# Notebook: redesigning a minibinder against a molybdopterin synthase sulfur carrier subunit

The target is the molybdopterin synthase sulfur carrier subunit from a Poribacteria bacterium.

Target sequence: MQVTVRCSGQLRAALETSSLGLDLPAGTTVAEAIAAMADDHGARIRSMLLDDSGAVQRTLVVAVGSAQVTDPTAHSLADGDTLTVLHPISGG

Starting binder: DNGYSREELLRLLAEILRKAKNFRREFKKKYSDPNLQEMADVIFELTSKRVKEIKEAGPTSKSVREARDNFIRLKAKAFEIARMQ

Here is the predicted structure of the unmutated complex.
């Protein structure tokens, strides 16, 4: 399953790209996709995406297509989806 | 559904879009931080895309209400995040 992640804010700066592709198992949730990104990109990117418990940071704006995702553990992704992850908080 | 005509549903969608444009403008006046500026732009983009999709699919009372609620939640999130700064 192919998902395009649109990276915005501080996340775009840290990754040095505005988008990246993920190849994920069918039925992967938004939370699982963000965790996979975190695992692939090192500790700084992980700390932007996940809190200390491994949950998606509540400071992120997360959307699939045009719809805000309020519970990333409950939202399954589909092939060809665009996942928007905006990290709007300046480094602190 | 709740009995709104197609014309009324289209007017409600236009109002959602007008409110999103106003939010983007006013939020960007209030908050100069570039990351907050980009957040306001993204919220407008998401809302505009949702309104366009609903118009193309044929609006219903449910889909228009969901679009309004989606924008309201995004706006609330934006102000929550701005307060963390």
């Amino acid at each position: 399953m192919q998902v395009t992640v649109r990276c915005s804010g501080q996340l775009r700066a840290a990754l040095e790209t505005s988008s990246l592709g993920l190849d994920l198992p069918a039925g992967t949730t938004v939370a699982e996709a963000i965790a996979a990104m975190a695992d692939d990109h090192g500790a700084r990117i992980r700390s932007m995406l996940l809190d200390d418990s491994g949950a998606v940071q509540r400071t992120l704006v997360v959307a699939v297509g045009s719809a805000q995702v309020t519970d990333p553990t409950a939202h399954s992704l589909a092939d060809g989806d665009t996942l928007t992850v905006l990290h709007p908080i300046s480094g602190g | 559904d709740n009995g709104y005509s197609r014309e009324e549903l289209l007017r409600l969608l236009a109002e959602i879009l007008r409110k999103a444009k106003n939010f983007r403008r006013e939020f960007k006046k209030k908050y100069s931080d570039p990351n907050l500026q980009e957040m306001a732009d993204v919220i407008f983009e998401l809302t505009s895309k949702r309104v366009k999709e609903i118009k193309e699919a044929g609006p219903t009372s449910k889909s228009v209400r969901e679009a309004r609620d989606n924008f309201i939640r995004l706006k609330a999130k934006a102000f929550e995040i701005a307060r963390m700064q």

Every structure and every outcome below was computed, not measured, so all statements about binding are predictions.

## 1. R73K and Q85E

The complex between the target and the R73K, Q85E variant was predicted to bind less tightly than the parent sequence, here the starting design, which was kept. R73, on binder helix 3, had only marginal contact with target Q68 and T70, and K73 kept just the touch on Q68. Q85, in the loop at the binder's end, grazed P88, I89 and S90; E85 shifted to I89, S90 and G91. Changes this small do not explain the loss, and the two edits were not separated.

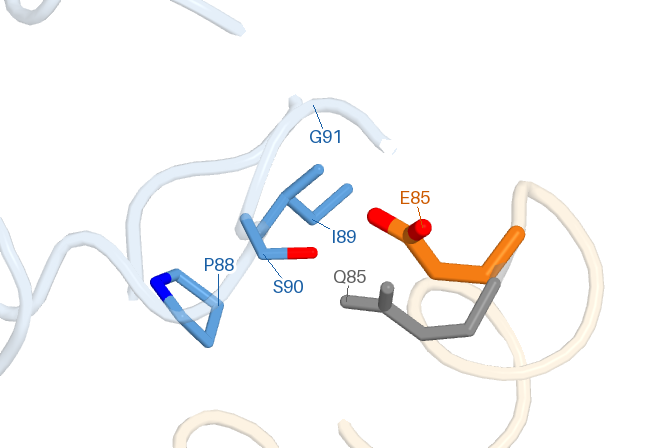
Close-up of Q85E with the old side chain in gray, the new one in orange and target residues P88, I89, S90 and G91 in blue. Dashes in these pictures mark polar contacts in a single prediction; the text counts only contacts that most of the models share.

## 2. K49L

The way I see it, K49L was a predicted gain for binding, and L49 entered the parent sequence. Position 49 is on binder helix 2, where the lysine lay against target S66. The leucine lay against the same serine. The edit swapped a charged side chain for a nonpolar one, but the listed contact was unchanged, so the contacts do not show where the gain came from.

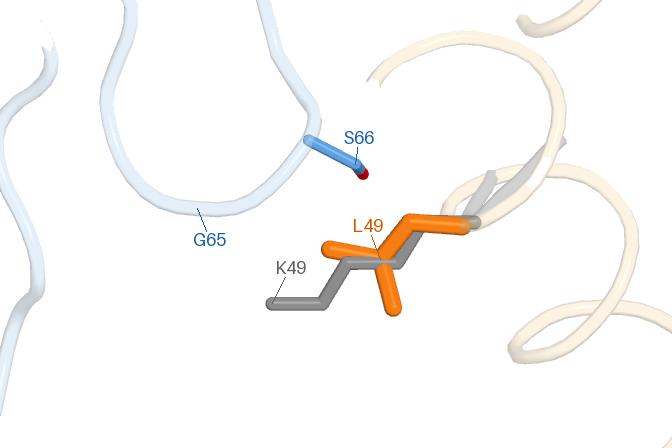
Close-up of K49L beside target residues G65 and S66.

## 3. E38P, N70S and R73Y

Predicted affinity of the binder for the target following E38P, N70S and R73Y, with the parent sequence as reference, decreased greatly, and the edits were dropped. On helix 2, E38 had rested against target S8, hydrogen-bonded to the backbone of G9 and formed a salt bridge with R12. On helix 3, N70 had hydrogen-bonded to the backbone of S66 and Q68, while R73 made slight contact with Q68 and T70. The variant could not be placed on the target with confidence. Proline disrupts helices, which probably contributed, but the three edits were tested only together.

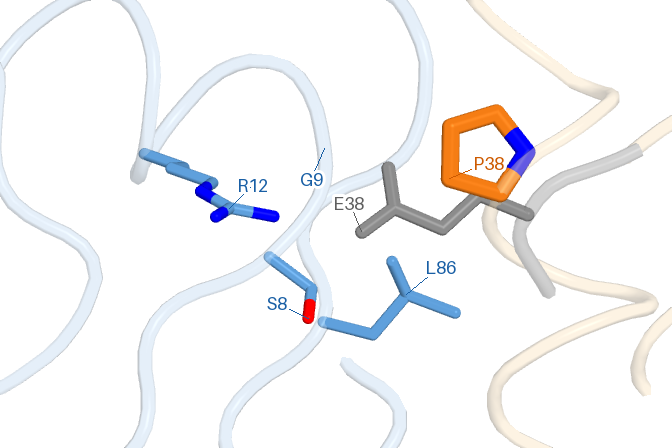
Close-up of E38P with target residues S8, G9, R12 and L86.

## 4. D33T, L74I and I81W

Scoring D33T, L74I and I81W suggested much poorer predicted binding to the target, so the parent sequence stood. D33, in the loop before helix 2, had been lightly in contact with target P88. On helix 3, L74 sat against Q68 and I81 against P88 and I89. No reliable placement emerged for the variant, so its new contacts cannot be read. Tryptophan is much bulkier than isoleucine and may not have fitted at 81, though any of the three edits could have been responsible.

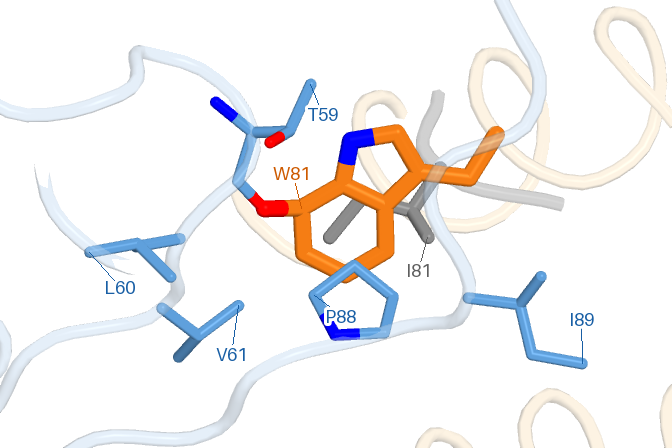
Close-up of I81W with target residues T59, L60, V61, P88 and I89.

## 5. L9N

The complex between the target and the L9N variant was predicted to bind about as tightly as the parent sequence, which was retained. L9 is on binder helix 1 and had no lasting contact with the target; neither did N9. The one listed change was elsewhere, where binder V42 came to rest against target L86. The edit's distance from the interface probably accounts for its small effect.

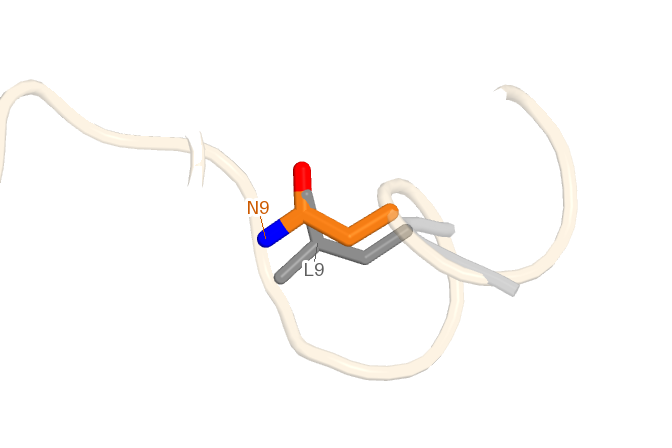
Close-up of L9N, with no target residue near enough to be drawn.

## 6. R50M and R68L

The way I see it, R50M with R68L was a predicted gain for binding, and both edits were carried forward. On helix 2, R50 had lain against target S66; M50 covered S66 and also reached A67. Position 68, on helix 3, had no steady contact with the target before or after. Methionine's uncharged, largely nonpolar side chain plausibly suits A67 better than arginine's. Even so, the share owed to R68L is unknown.

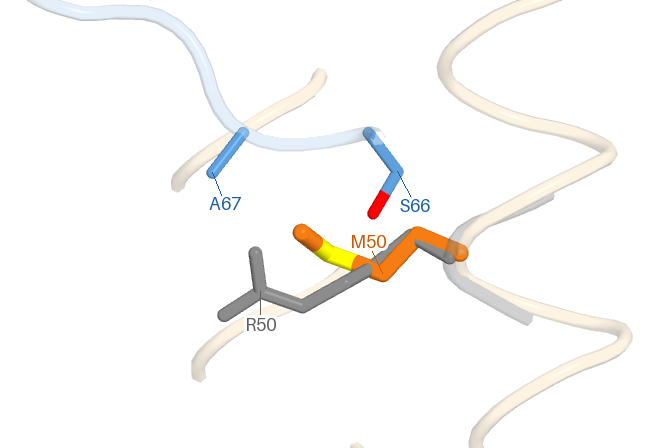
Close-up of R50M beside target residues S66 and A67.

## 7. R73N

Predicted affinity of the binder for the target following R73N, with the parent sequence as reference, was maintained, and the parent sequence was left as it was. On helix 3, R73 had brushed target Q68 and T70; N73 kept only the light touch on Q68. Tested alone, the edit suggests that little depended on the arginine's charge or length here.

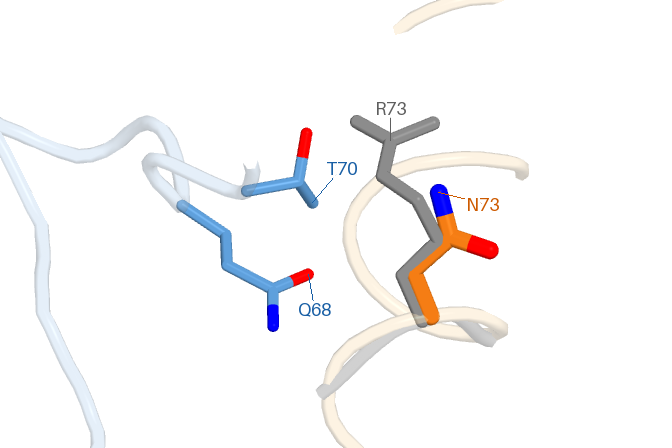
Close-up of R73N with target residues Q68 and T70.

## 8. Y4K, L49K and N70Q

Scoring Y4K, L49K and N70Q suggested better predicted binding to the target, and all three edits joined the parent sequence. Position 4, in the loop before helix 1, had no steady target contact with either residue. L49K restored the original lysine, which again lay against target S66 but now sat near the like charge of R6. On helix 3, Q70 kept N70's hydrogen bonds to the backbone of S66 and Q68 and added packing against A67 and Q68. Elsewhere, binder L46 gained contact with S66, while K77 gained a hydrogen bond to the backbone of L60 and contact with V61. Glutamine's extra length probably helped it cover more surface, but the edits were not tested apart.

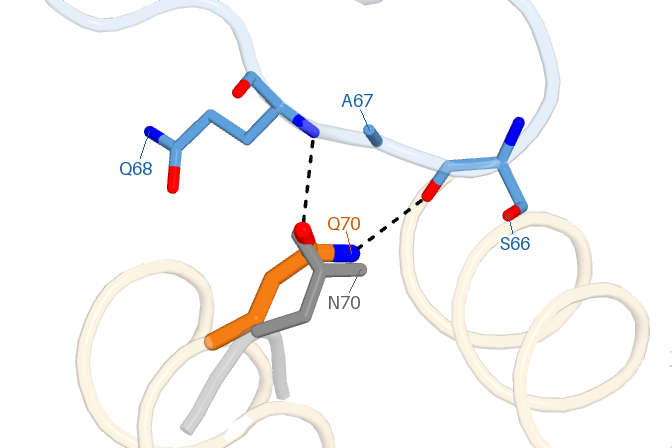
Close-up of N70Q with target residues S66, A67 and Q68.

## 9. E38A and M39S

The complex between the target and the E38A, M39S variant was predicted to bind far less tightly than the parent sequence, which remained in place. Both positions are on helix 2. E38 had contacted target S8 and L86, hydrogen-bonded to the backbone of G9 and paired with R12; A38 only grazed G9. M39 had packed against L86 and P88, and S39 made just slight contact with them. Binder D33 and N35 also lost their hydrogen bonds to S90, and K77 its bond to the backbone of L60. The new side chains were probably too small to hold this surface, with no way to apportion the loss.

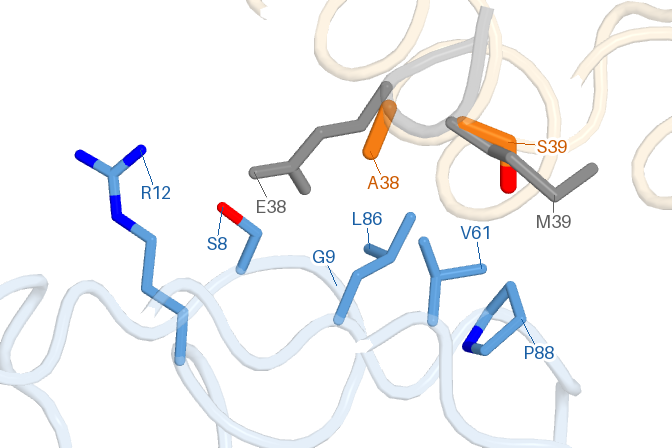
Close-up of E38A and M39S with target residues S8, G9, R12, V61, L86 and P88.

## 10. E53I

The way I see it, E53I was a predicted loss for binding, and it was not adopted. E53, on helix 2, had hydrogen-bonded to target S66. I53 had only slight contact with that serine. Isoleucine's side chain cannot form a hydrogen bond, which is the likely reason, and here the edit stood alone.

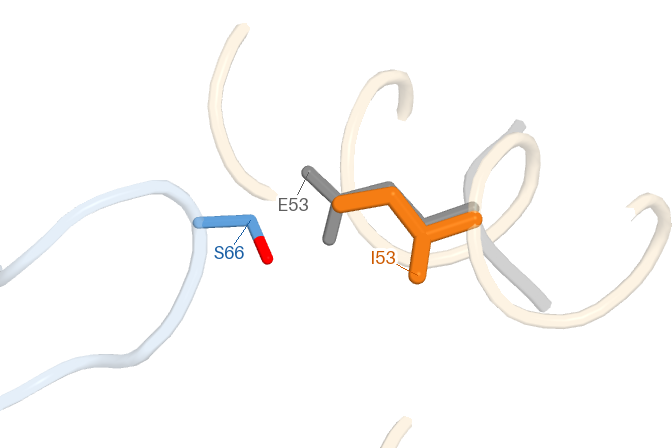
Close-up of E53I beside target residue S66.

## 11. E45D and K77I

Predicted affinity of the binder for the target following E45D and K77I, with the parent sequence as reference, fell sharply, and the parent sequence was kept. On helix 2, D45 preserved E45's salt bridge with target R6. On helix 3, K77 had hydrogen-bonded to the backbone of R58 and L60 and lain against V61; I77 had only faint contact with V61 and Q68. Binder N35 also lost P88 and its hydrogen bond to S90, and E38 lost L86. Isoleucine's inability to replace the lysine's hydrogen bonds probably mattered, though E45D was not cleared by a separate test.

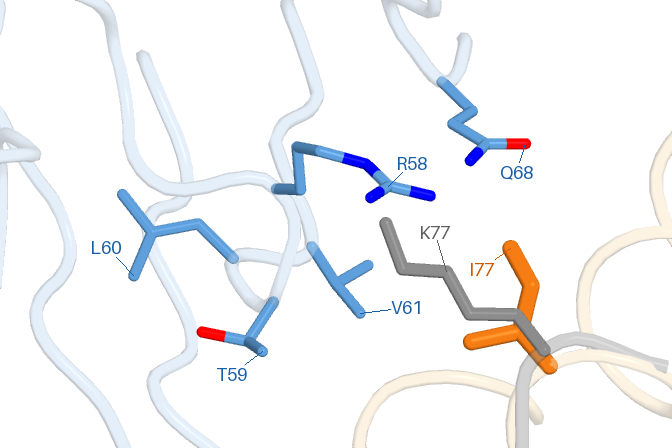
Close-up of K77I with target residues R58, T59, L60, V61 and Q68.

## 12. E38D, Q70R and R73N

Scoring E38D, Q70R and R73N suggested much poorer predicted binding to the target, and none of the edits was retained. E38 had bridged to target R12, bonded to the backbone of G9 and touched S8 and L86. Q70 had bonded to the backbone of S66 and Q68 and covered A67 and Q68. R73 had made only light contact with Q68 and T70. The model gave no trustworthy placement for the variant. R73N had been neutral alone in an earlier parent sequence, so suspicion falls on E38D and Q70R, without deciding between them.

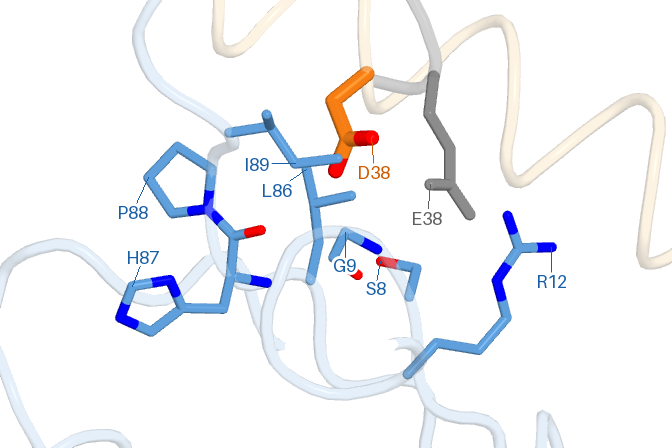
Close-up of E38D with target residues S8, G9, R12, L86, H87, P88 and I89.

## 13. L46K

The complex between the target and the L46K variant was predicted to bind far less tightly than the parent sequence, which was unchanged. L46, on helix 2, had sat against target A63 and S66. With K46, the binder had no dependable placement. A charged lysine is probably a poor replacement for a nonpolar leucine beside A63, and no other edit was present to share the blame.

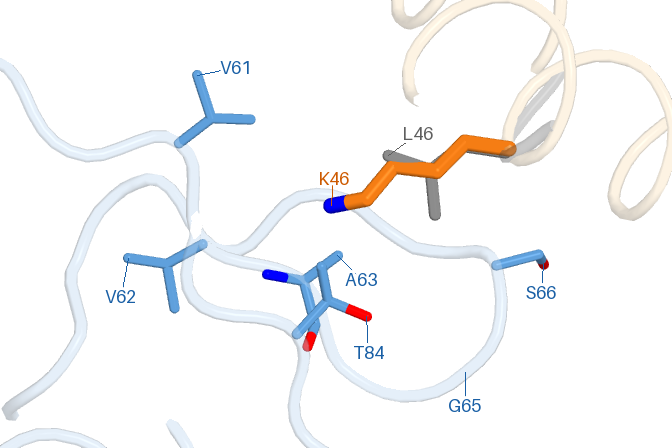
Close-up of L46K, laid onto the earlier design's pose, with target residues V61, V62, A63, G65, S66 and T84.

## 14. D33Y and L74K

The way I see it, D33Y with L74K was a large predicted loss for binding, and the parent sequence stayed. D33 had hydrogen-bonded to target S90; Y33 had no steady contact. On helix 3, K74 still lay against Q68, as L74 had, and added a side-chain hydrogen bond to the backbone of S66 and a backbone hydrogen bond to Q68. Meanwhile binder N35 lost its bond to S90, E38 lost L86 and L46 lost A63. The new bonds at 74 apparently did not make up for these losses.

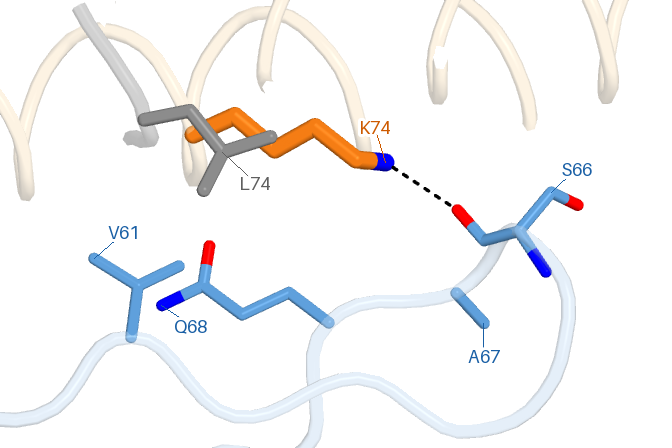
Close-up of L74K with target residues V61, S66, A67 and Q68.

## 15. L74V and Q85E

Predicted affinity of the binder for the target following L74V and Q85E, with the parent sequence as reference, decreased, and neither edit was kept. V74 still sat against target Q68. E85 replaced Q85's light contacts with hydrogen bonds to S90, at both its side chain and its backbone. However, binder N35 lost its own bond to S90, and K77 lost contact with V61. The gain at S90 may therefore have been partly an exchange.

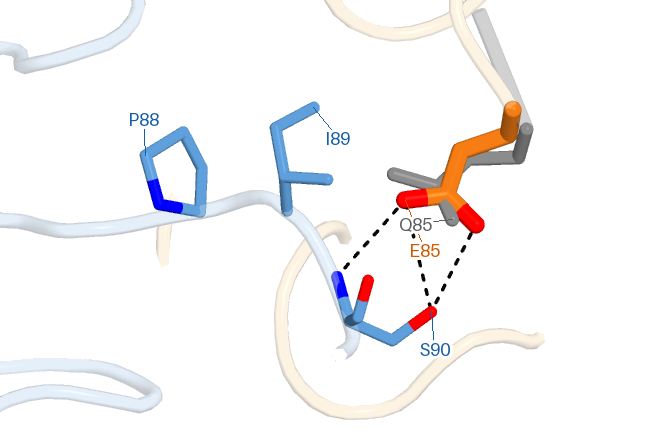
Close-up of Q85E with target residues P88, I89 and S90.

## 16. K49S, R73L and I81S

Scoring K49S, R73L and I81S suggested much poorer predicted binding to the target, leaving the parent sequence in place. S49 kept only a faint touch on target S66, and L73 a faint touch on Q68. On helix 3, I81 had packed against P88; S81 merely skimmed P88 and I89. Binder D33 and N35 lost their hydrogen bonds to S90, and N35 also left P88. Serine is smaller and more polar than isoleucine, a plausible weakness beside P88, but the edits came as a set.

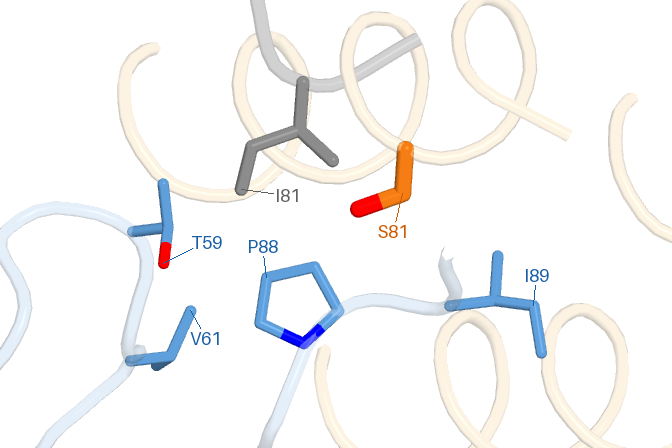
Close-up of I81S with target residues T59, V61, P88 and I89.

## 17. D33N and Q70L

The complex between the target and the D33N, Q70L variant was predicted to bind far less tightly than the parent sequence, which was not altered. D33 had hydrogen-bonded to target S90, and Q70 to the backbone of S66 and Q68 while covering A67 and Q68. The variant's position on the target was too uncertain to interpret. Leucine's side chain cannot form Q70's hydrogen bonds, a likely handicap, but D33N was never tested separately.

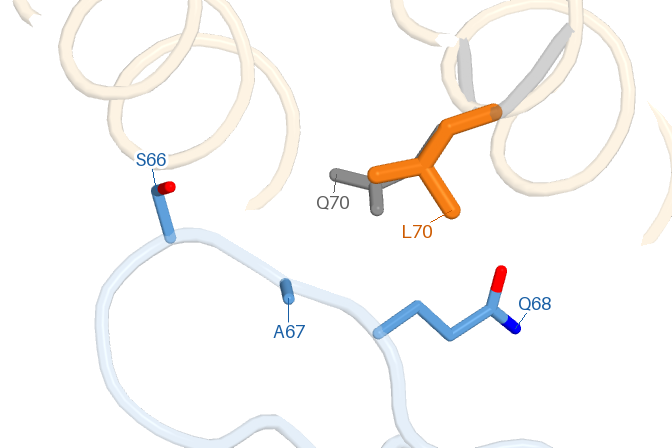
Close-up of Q70L, laid onto the earlier design's pose, with target residues S66, A67 and Q68.

## 18. Q37H, M50R and Q70N

The way I see it, Q37H, M50R and Q70N together were a large predicted loss for binding, and the parent sequence was preserved. Position 37, on helix 2, had no steady target contact before or after. R50 kept target S66 but lost A67. N70 kept the hydrogen bonds to the backbone of S66 and Q68 but not the packing against A67 and Q68. Binder E38 lost S8 and L86, and L46 lost S66, while E80 gained a salt bridge with R58. Reduced cover over A67 probably contributed.

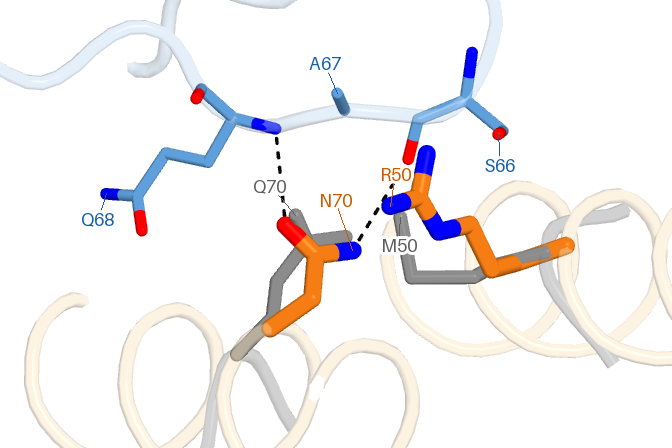
Close-up of Q70N and M50R with target residues S66, A67 and Q68.

## 19. L46S and R73S

Predicted affinity of the binder for the target following L46S and R73S, with the parent sequence as reference, dropped steeply, and the edits were rejected. L46 had rested against target A63 and S66, and R73 had made slight contact with Q68 and T70. No placement of the variant could be trusted. Serine offers little nonpolar surface to replace leucine's, which may explain much of the loss, though R73S was present too.

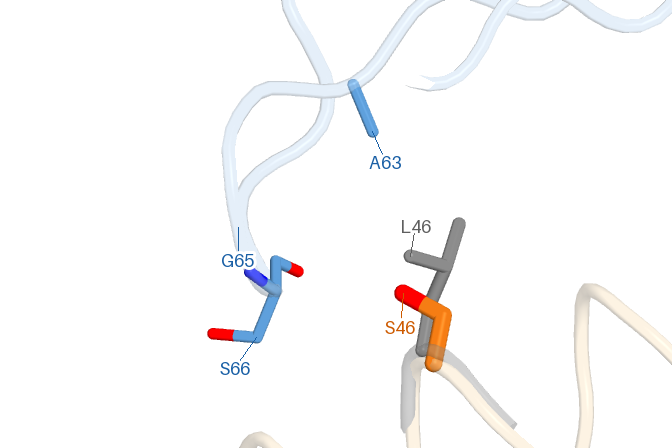
Close-up of L46S, laid onto the earlier design's pose, with target residues A63, G65 and S66.

## The overall best

The best design was the variant from trial 8. It differs from the start by Y4K, R50M, R68L and N70Q, and was predicted to bind far better.

Final binder: DNGKSREELLRLLAEILRKAKNFRREFKKKYSDPNLQEMADVIFELTSKMVKEIKEAGPTSKSVREALDQFIRLKAKAFEIARMQ

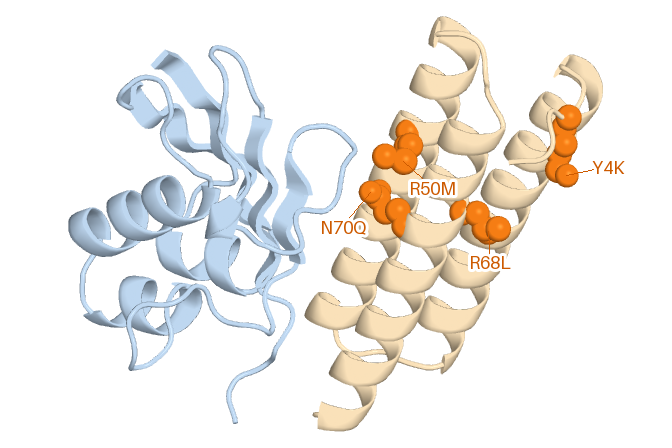
The whole final complex, with the target in pale blue, the binder in pale orange and the side chains that differ from the start as orange spheres.

## What this target wants from a binder

The predictions favor a nonpolar side chain at 46, against target A63 and S66. Lysine alone was heavily penalized there, and serine failed in company. They also favor methionine at 50 and glutamine at 70 around S66, A67 and Q68, although both arrived with other edits.

An acid at 53 is supported by a single-edit test: losing its hydrogen bond to S66 was costly. Glutamate at 38 suits R12 and the backbone of G9; proline, alanine and aspartate all appeared in much weaker variants, but never alone. At 45, either acid kept the salt bridge with R6. Lysine at 77 and aspartate at 33 are worth keeping for their hydrogen bonds, with the same caution about combined edits.

M39 and I81 supply nonpolar cover near P88, and replacing them with serine coincided with large losses. Leucine at 74 is the safest choice, since isoleucine, lysine and valine all appeared in weaker variants. Position 49 is less clear: lysine and leucine both featured in improvements. Position 73 accepted asparagine, and position 9 did too, so neither seems to carry the interface.

What to avoid, on these predictions, is polar or charged replacement at 46, loss of the hydrogen bond at 53, and, more tentatively, shrinking the side chains that cover L86 and P88.